The target was a DUF1330 domain-containing protein from Pseudomonadota bacteria, and the sequence used may represent just one domain. The binding site spanned helices and neighbouring strands, mixing small and hydrophobic side chains with polar and charged ones.

Target sequence: MTAFFVSRIKVKDPAKMQDYAAATGPTIAGHKGALVLRGRAVQTLIGEDAGLHMTSVVQFPDIEALTAWFNSPEYQQHAGLRDEAGDMQFVVYQDPSA

The binder began as this 122-residue nanobody: QVQLVETGGGLVQPGGSLRLSCTASGYTLSSHFNNWVRQAPGKGLEWLSGINPRSGRTYYVDSVKGRFTISRDNAKNTLYLQMNSLQPDDTAVYFCARAYFDLEKFELTIYWGQGTQVTVSS

Predicted complex (target, then binder):
């Protein structure tokens, strides 16, 4: 059953964010992942404003593929760059019928 | 339009070497993350190596570390993959991929080559 993660990102270093996204995008495709939605924060309708800048939704064929991608050496070797680029939260969701 | 052309593939015996090239045309690039990816028969895509445009830092999947070397020549707009100690399980179509993320436009662009065949056979 399909799985996806939703990112919530506060950018710390714009140049490193560009490098991080460019570095990790191809690793997503290598694990059959696909960016399905992306957005820039515009406003908060309900709740406290967390000061977030960006979101992305990345879909995988199943949770095993998503987990394999996240734990992969080709992704994880960019973890230092990720942490320098921004404060990020990735939350994994799965189709409830799974 | 951006076009990527891979060359340098071919048939090689186990233990041999090949150097792949990927030349880009039809564009002006300033900050592309350059990658090599391969697809073996009956398998999915496998990311192999990348080079960061700003830092020049190189990255490798464990299976090719020490055998493959990524490099670039910015003046020629060309990416290279030196492949040494090739083994039969390195047989695949090899692709270059150039990725750029524009933070202002919130857009990731990936350009792919058409691929070059590498066959390692005794």

Residues are numbered sequentially along each chain, not by an antibody scheme. All structures and binding effects were computed predictions, and none was measured.

The first variant carried R54L in the binder's CDR2 loop, and its predicted binding strength fell sharply. Arg54 had rested against the target's Ala15 and formed a salt bridge with its Asp19. With leucine there, the binder could not be placed reliably. Leucine has no charge to offer an aspartate, so the lost pairing was the likely cause.

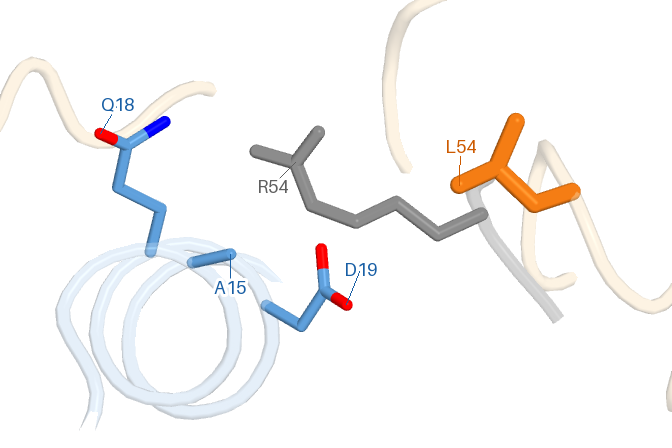
R54L beside target Ala15, Gln18 and Asp19, with the old side chain gray, the new one orange and the target's residues blue. These views use one predicted model apiece and draw its polar contacts as dashes; some don't hold up in repeat predictions, and the text doesn't count them.

The variant with Y59Q in CDR2 and E104D in CDR3 was predicted to bind worse than the starting design. Tyr59 had lain against target Gln77 and His78. Glutamine hydrogen-bonded to both but stayed snug only with Gln77, while binder Asp104 kept the backbone hydrogen bond to target Arg40. The new bonds may not have repaid the loss of an aromatic ring, though neither edit was tested alone.

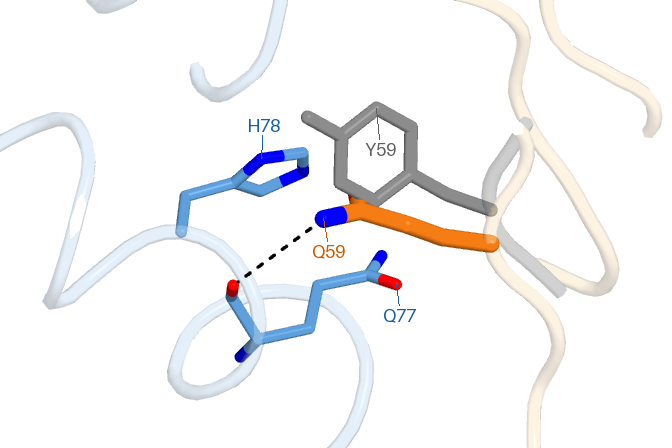
Y59Q with target Gln77 and His78.

With F33L, R54D and F106N, one edit in each CDR, the binder was expected to fall far short of the starting design. Phe33 had covered target Ala22 and Ala23, and Phe106 had lain across target Arg38, Gly39, Met54 and Thr55. No dependable complex emerged. Removing the rings could have contributed, as could placing a negative charge near the target's Asp19.

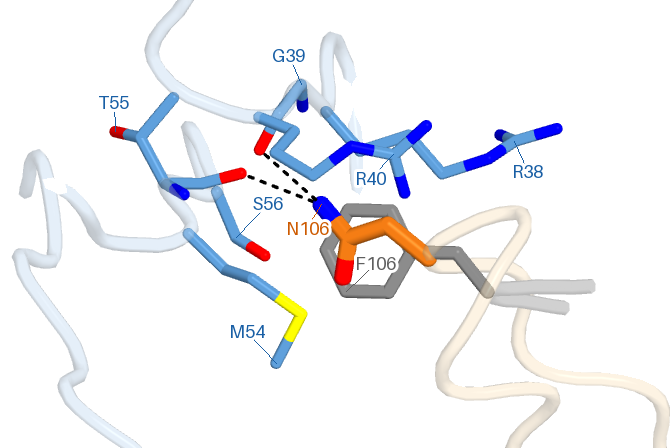
F106N with target Arg38, Gly39, Met54 and Thr55.

Affinity for the R54Y and L103W variant was estimated to be much lower than the starting design's. In CDR3, Leu103 had touched target Pro14, Gln18 and Met54, with a backbone hydrogen bond to Gln18. The variant's placement was uncertain. Tryptophan may have been too bulky, but losing the binder's Arg54 could have been enough.

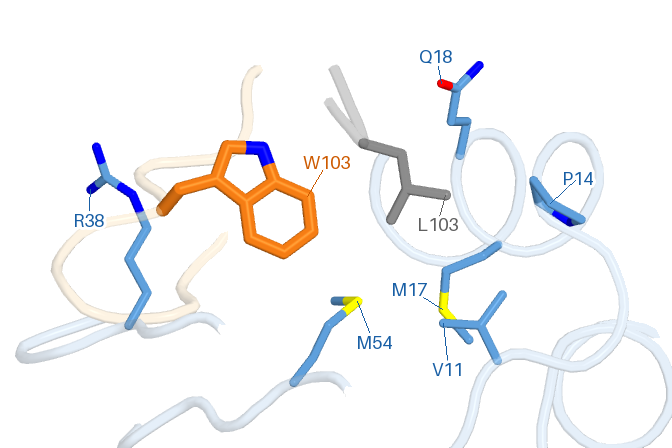
L103W laid onto the earlier design's pose, near target Pro14, Met17, Gln18 and Met54.

For Y59Q, E104W and F106Y together, predicted binding weakened greatly. These edits altered the binder's contacts with target Gln77 and His78 and with the strands around target Arg38 and Arg40. The resulting model was too uncertain to show which mattered most.

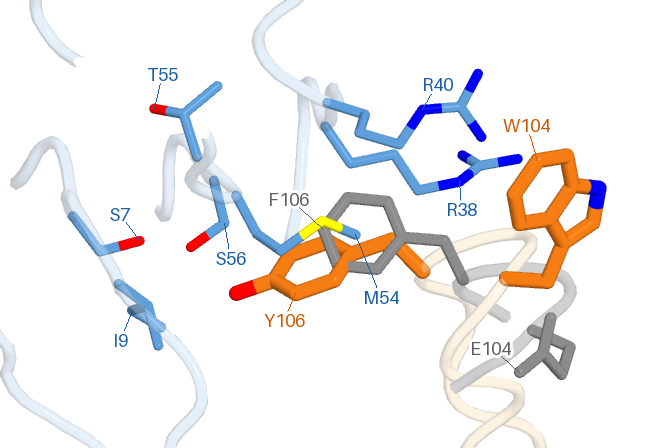
F106Y and E104W with target Ile9, Arg38, Arg40 and Met54.

The variant pairing N52I with E104D bound worse than the starting design in the prediction. In CDR2, Asn52 had only grazed target Asp19 and Leu81, and isoleucine settled against Asp19. The shorter Asp104 this time lost the backbone hydrogen bond to target Arg40, which may have outweighed the added contact.

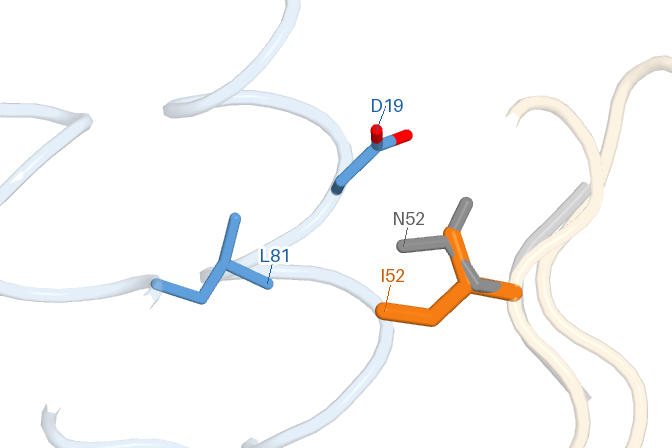
N52I with target Asp19 and Leu81.

With I110A alone, the binder was expected to underperform the starting design. Ile110 in CDR3 had leaned on target Pro26, and the alanine variant found no convincing placement. A lone methyl group was probably too short to cover the proline's nonpolar ring.

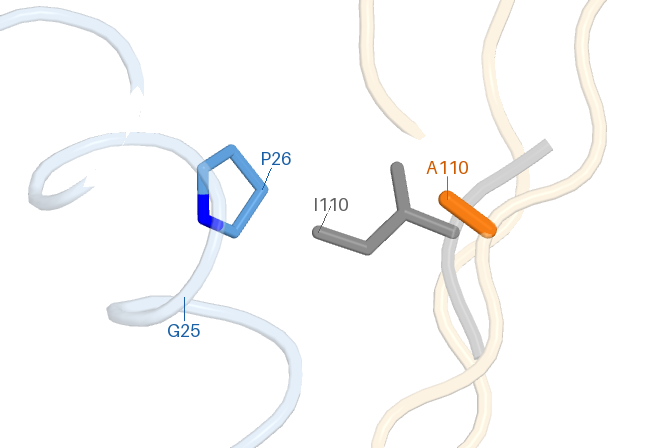
I110A with target Gly25 and Pro26.

The estimated affinity of the N35D, R54E and F101L variant was far below the starting design's. Asn35 in CDR1 had met target Pro26, and Phe101 in CDR3 had spanned target Gln18, Ala21 and Met54. The new contacts could not be trusted. Reversing the charge opposite target Asp19 was a plausible cause, but the other edits may have added to it.

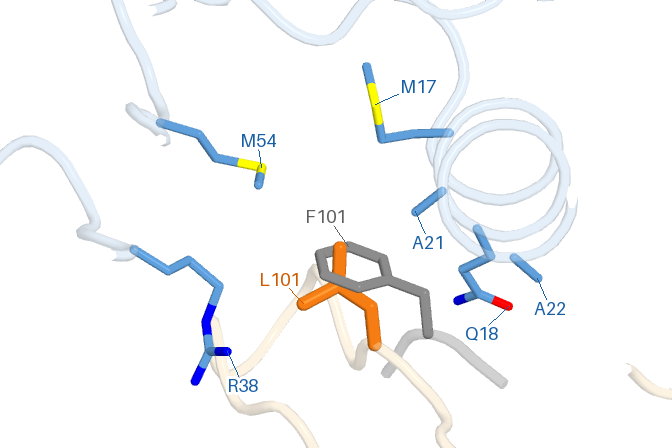
F101L with target Gln18, Ala21 and Met54.

For the N52I, K105R and E107D variant, computed binding strength shrank. Ile52 again met target Asp19. In CDR3, Arg105 only brushed target Arg38 and Arg40, while Asp107 turned a glancing contact with Arg38 into a salt bridge. These apparently helpful contacts did not explain the decline.

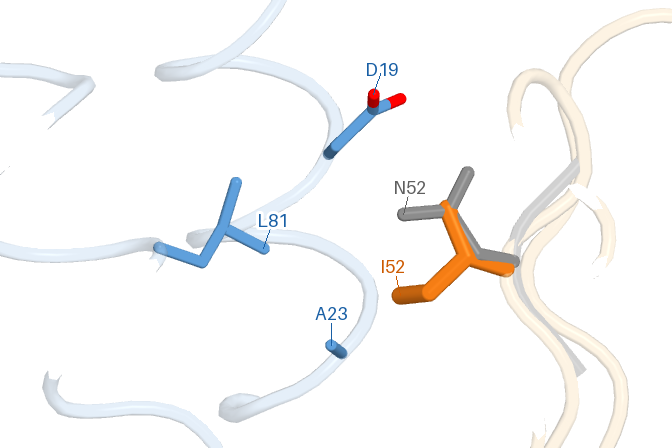
N52I with target Asp19, Ala23 and Leu81.

The F106W variant was predicted to bind far better than the starting design. Tryptophan kept phenylalanine's contacts with target Arg38 and Met54, including the backbone hydrogen bond to Arg38, and traded target Gly39 and Thr55 for Ile9, Val11 and Met17. It also hydrogen-bonded to target Ser56. Elsewhere, binder Asn52 drew against target Asp19, and binder Glu104 lost its bond to target Arg40.

The larger indole ring probably filled a hydrophobic recess that phenylalanine could not, while its NH offered a hydrogen bond donor. F106W was carried forward in the best design so far.

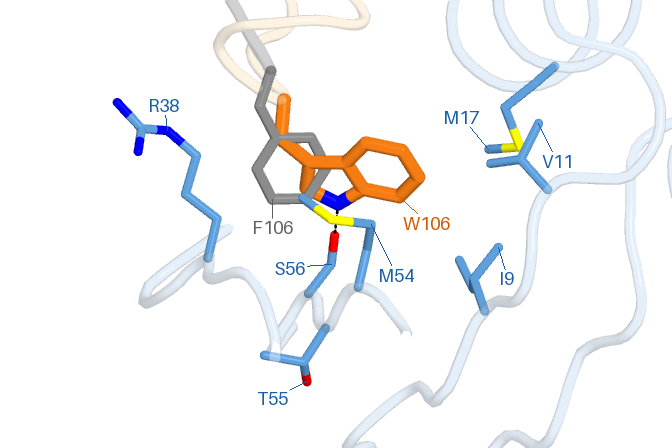
F106W with target Ile9, Val11, Met17, Arg38, Met54 and Ser56.

With F33L and R54I added, the binder was expected to trail the best design so far. Leu33 still covered target Ala22 and Ala23, but Ile54 made no lasting contact, giving up arginine's salt bridge to target Asp19 and hydrogen bond to target Gln18. Binder Tyr59 also slipped off target Gln77. Given the R54L result, the missing arginine was the likelier cause.

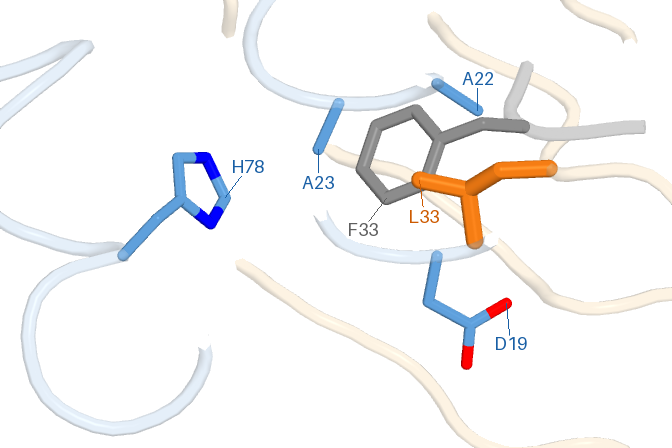
F33L with target Asp19, Ala22, Ala23 and His78.

The E107D variant's affinity was estimated to be close to that of the best design so far. By now, binder Glu107 already formed a salt bridge with target Arg38, and aspartate preserved it. Either acid apparently reached far enough, and the edit was not kept.

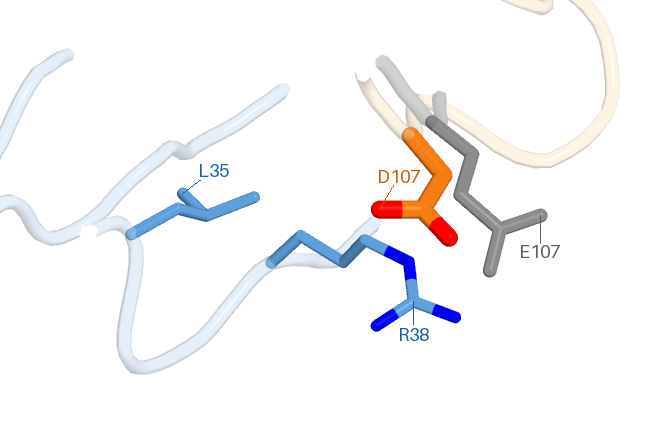
E107D with target Leu35 and Arg38.

For the S55T and L103V variant, predicted binding strength grew. In CDR2, Thr55 skimmed target Asp19, where serine had made no consistent contact. The smaller Val103 let go of target Pro14 but held Met17 and Gln18. Binder Phe101 gained contact with target Met17 while losing a backbone hydrogen bond to Gln18, and binder Trp106 bonded to the backbone of the target's Thr55. Valine may have let CDR3 settle differently, though the edits were not separated. Both were carried forward.

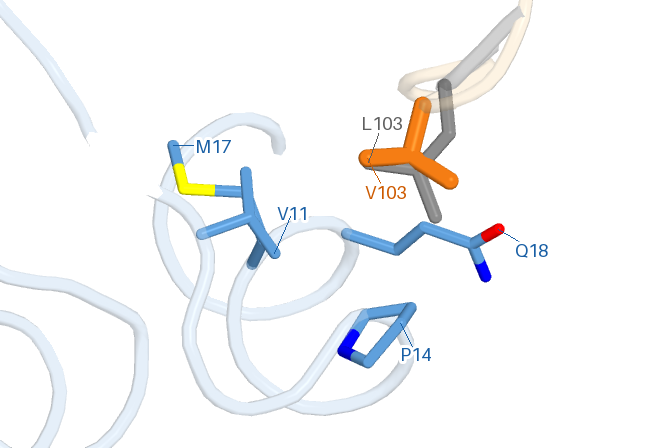
L103V with target Val11, Pro14, Met17 and Gln18.

The N52D and I110H variant was modelled as binding far worse than this updated design. Binder Asn52 had hydrogen-bonded to target Asp19, whereas aspartate put two negative charges close together. Binder Ile110 had covered target Gly25 and Pro26, and histidine held only Pro26. Repulsion and poorer hydrophobic contact could both have played a part.

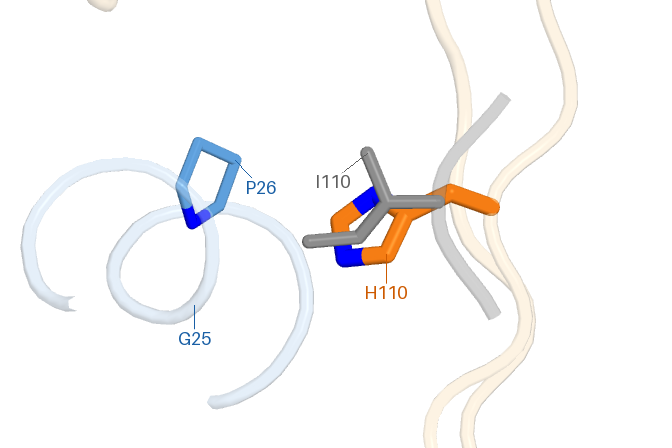
I110H with target Gly25 and Pro26.

With E107D tried on the updated design, the binder was expected to track the best design so far closely. Aspartate retained the salt bridge to target Arg38 and also nestled against it, suggesting again that side-chain length mattered little here. Glutamate stayed.

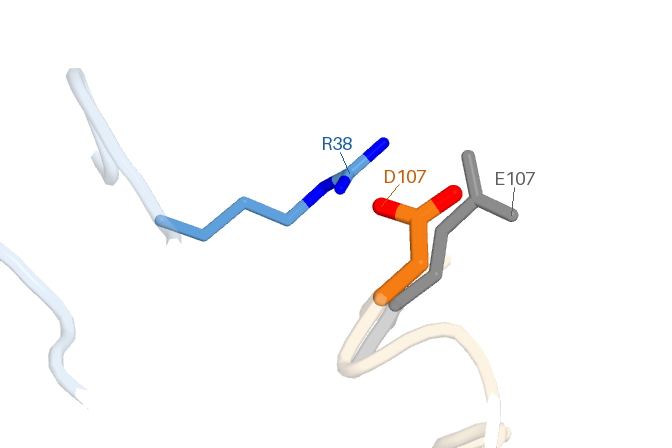
E107D with target Arg38.

The F33W and N52G variant had a lower estimated affinity than the best design so far. Trp33 kept target Ala22 and Ala23, reached Asp19 and His78, and hydrogen-bonded to the Asp19 backbone. Gly52, however, lost asparagine's bond to that aspartate. Glycine may have loosened CDR2, or the larger ring may have fitted less well than its contacts implied.

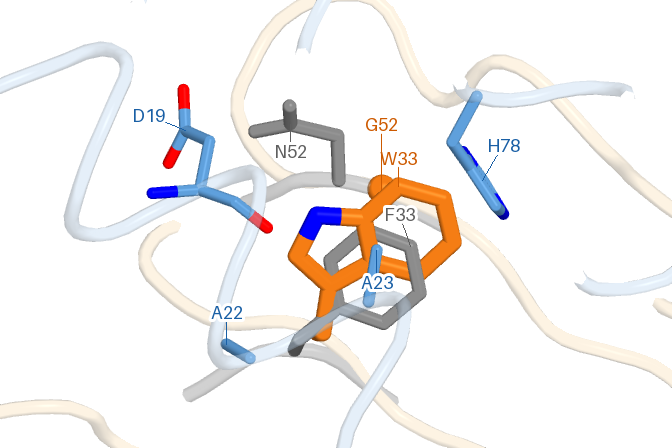
F33W and N52G with target Asp19, Ala22, Ala23 and His78.

For the S30N, H32N and N52I variant, predicted binding strengthened. In CDR1, Asn32 met target Gln18 and Ala22, where histidine had made no stable contact, and position 30 stayed out of the interface. Ile52 replaced the hydrogen bond to target Asp19 with close packing. Binder Phe33 reached target His78, although the recently gained links from Phe101 to target Met17 and from Trp106 to the target backbone disappeared.

Broader coverage of the helices may explain the gain. N52I had also appeared in two losing variants, and no single edit could be credited. All three were kept.

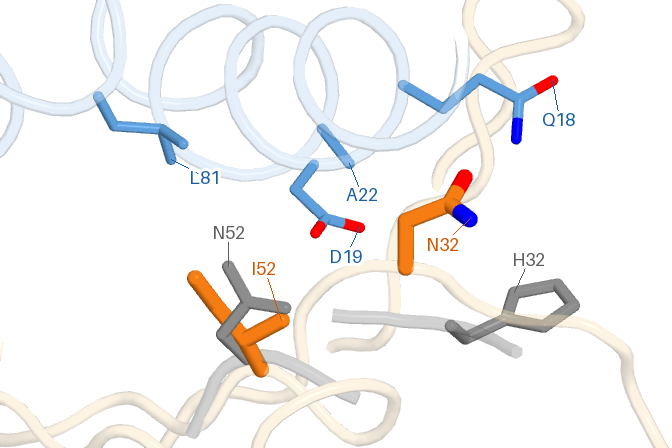
H32N and N52I with target Gln18, Asp19, Ala22 and Leu81, the old binder laid onto the new pose.

The best design overall combined S30N, H32N, N52I, S55T, L103V and F106W. It had a confidently modelled interface and was predicted to bind far better than the starting nanobody.

Final sequence: QVQLVETGGGLVQPGGSLRLSCTASGYTLNSNFNNWVRQAPGKGLEWLSGIIPRTGRTYYVDSVKGRFTISRDNAKNTLYLQMNSLQPDDTAVYFCARAYFDVEKWELTIYWGQGTQVTVSS

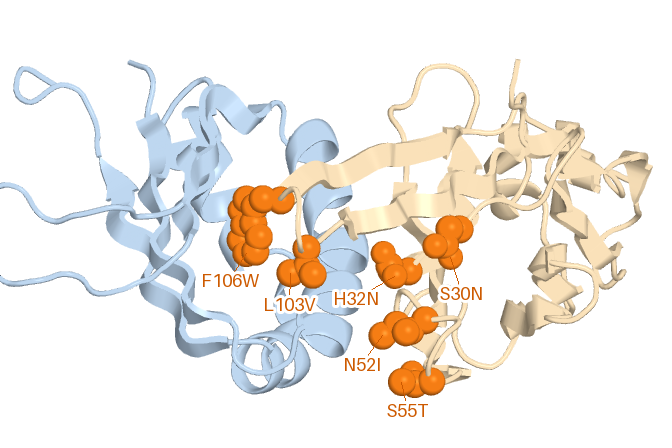
The whole final complex, with the target pale blue, the binder pale orange and side chains that differ from the start as orange spheres.

Against this target, the predictions most clearly favored tryptophan at binder position 106, reaching target Ile9, Val11 and Met17, and arginine at binder position 54, pairing with target Asp19. They also preferred isoleucine to alanine at binder position 110, over target Pro26, and accepted either acid at binder position 107, opposite target Arg38.

Support elsewhere came only from combined edits. On the binder, it leaned toward keeping the aromatic Phe33, Tyr59 and Phe101 against the helices, with compact Val103, polar Asn32 and uncharged Ile52 alongside. The predictions argued against replacing Arg54, trimming Ile110 or placing acids near the target's Asp19.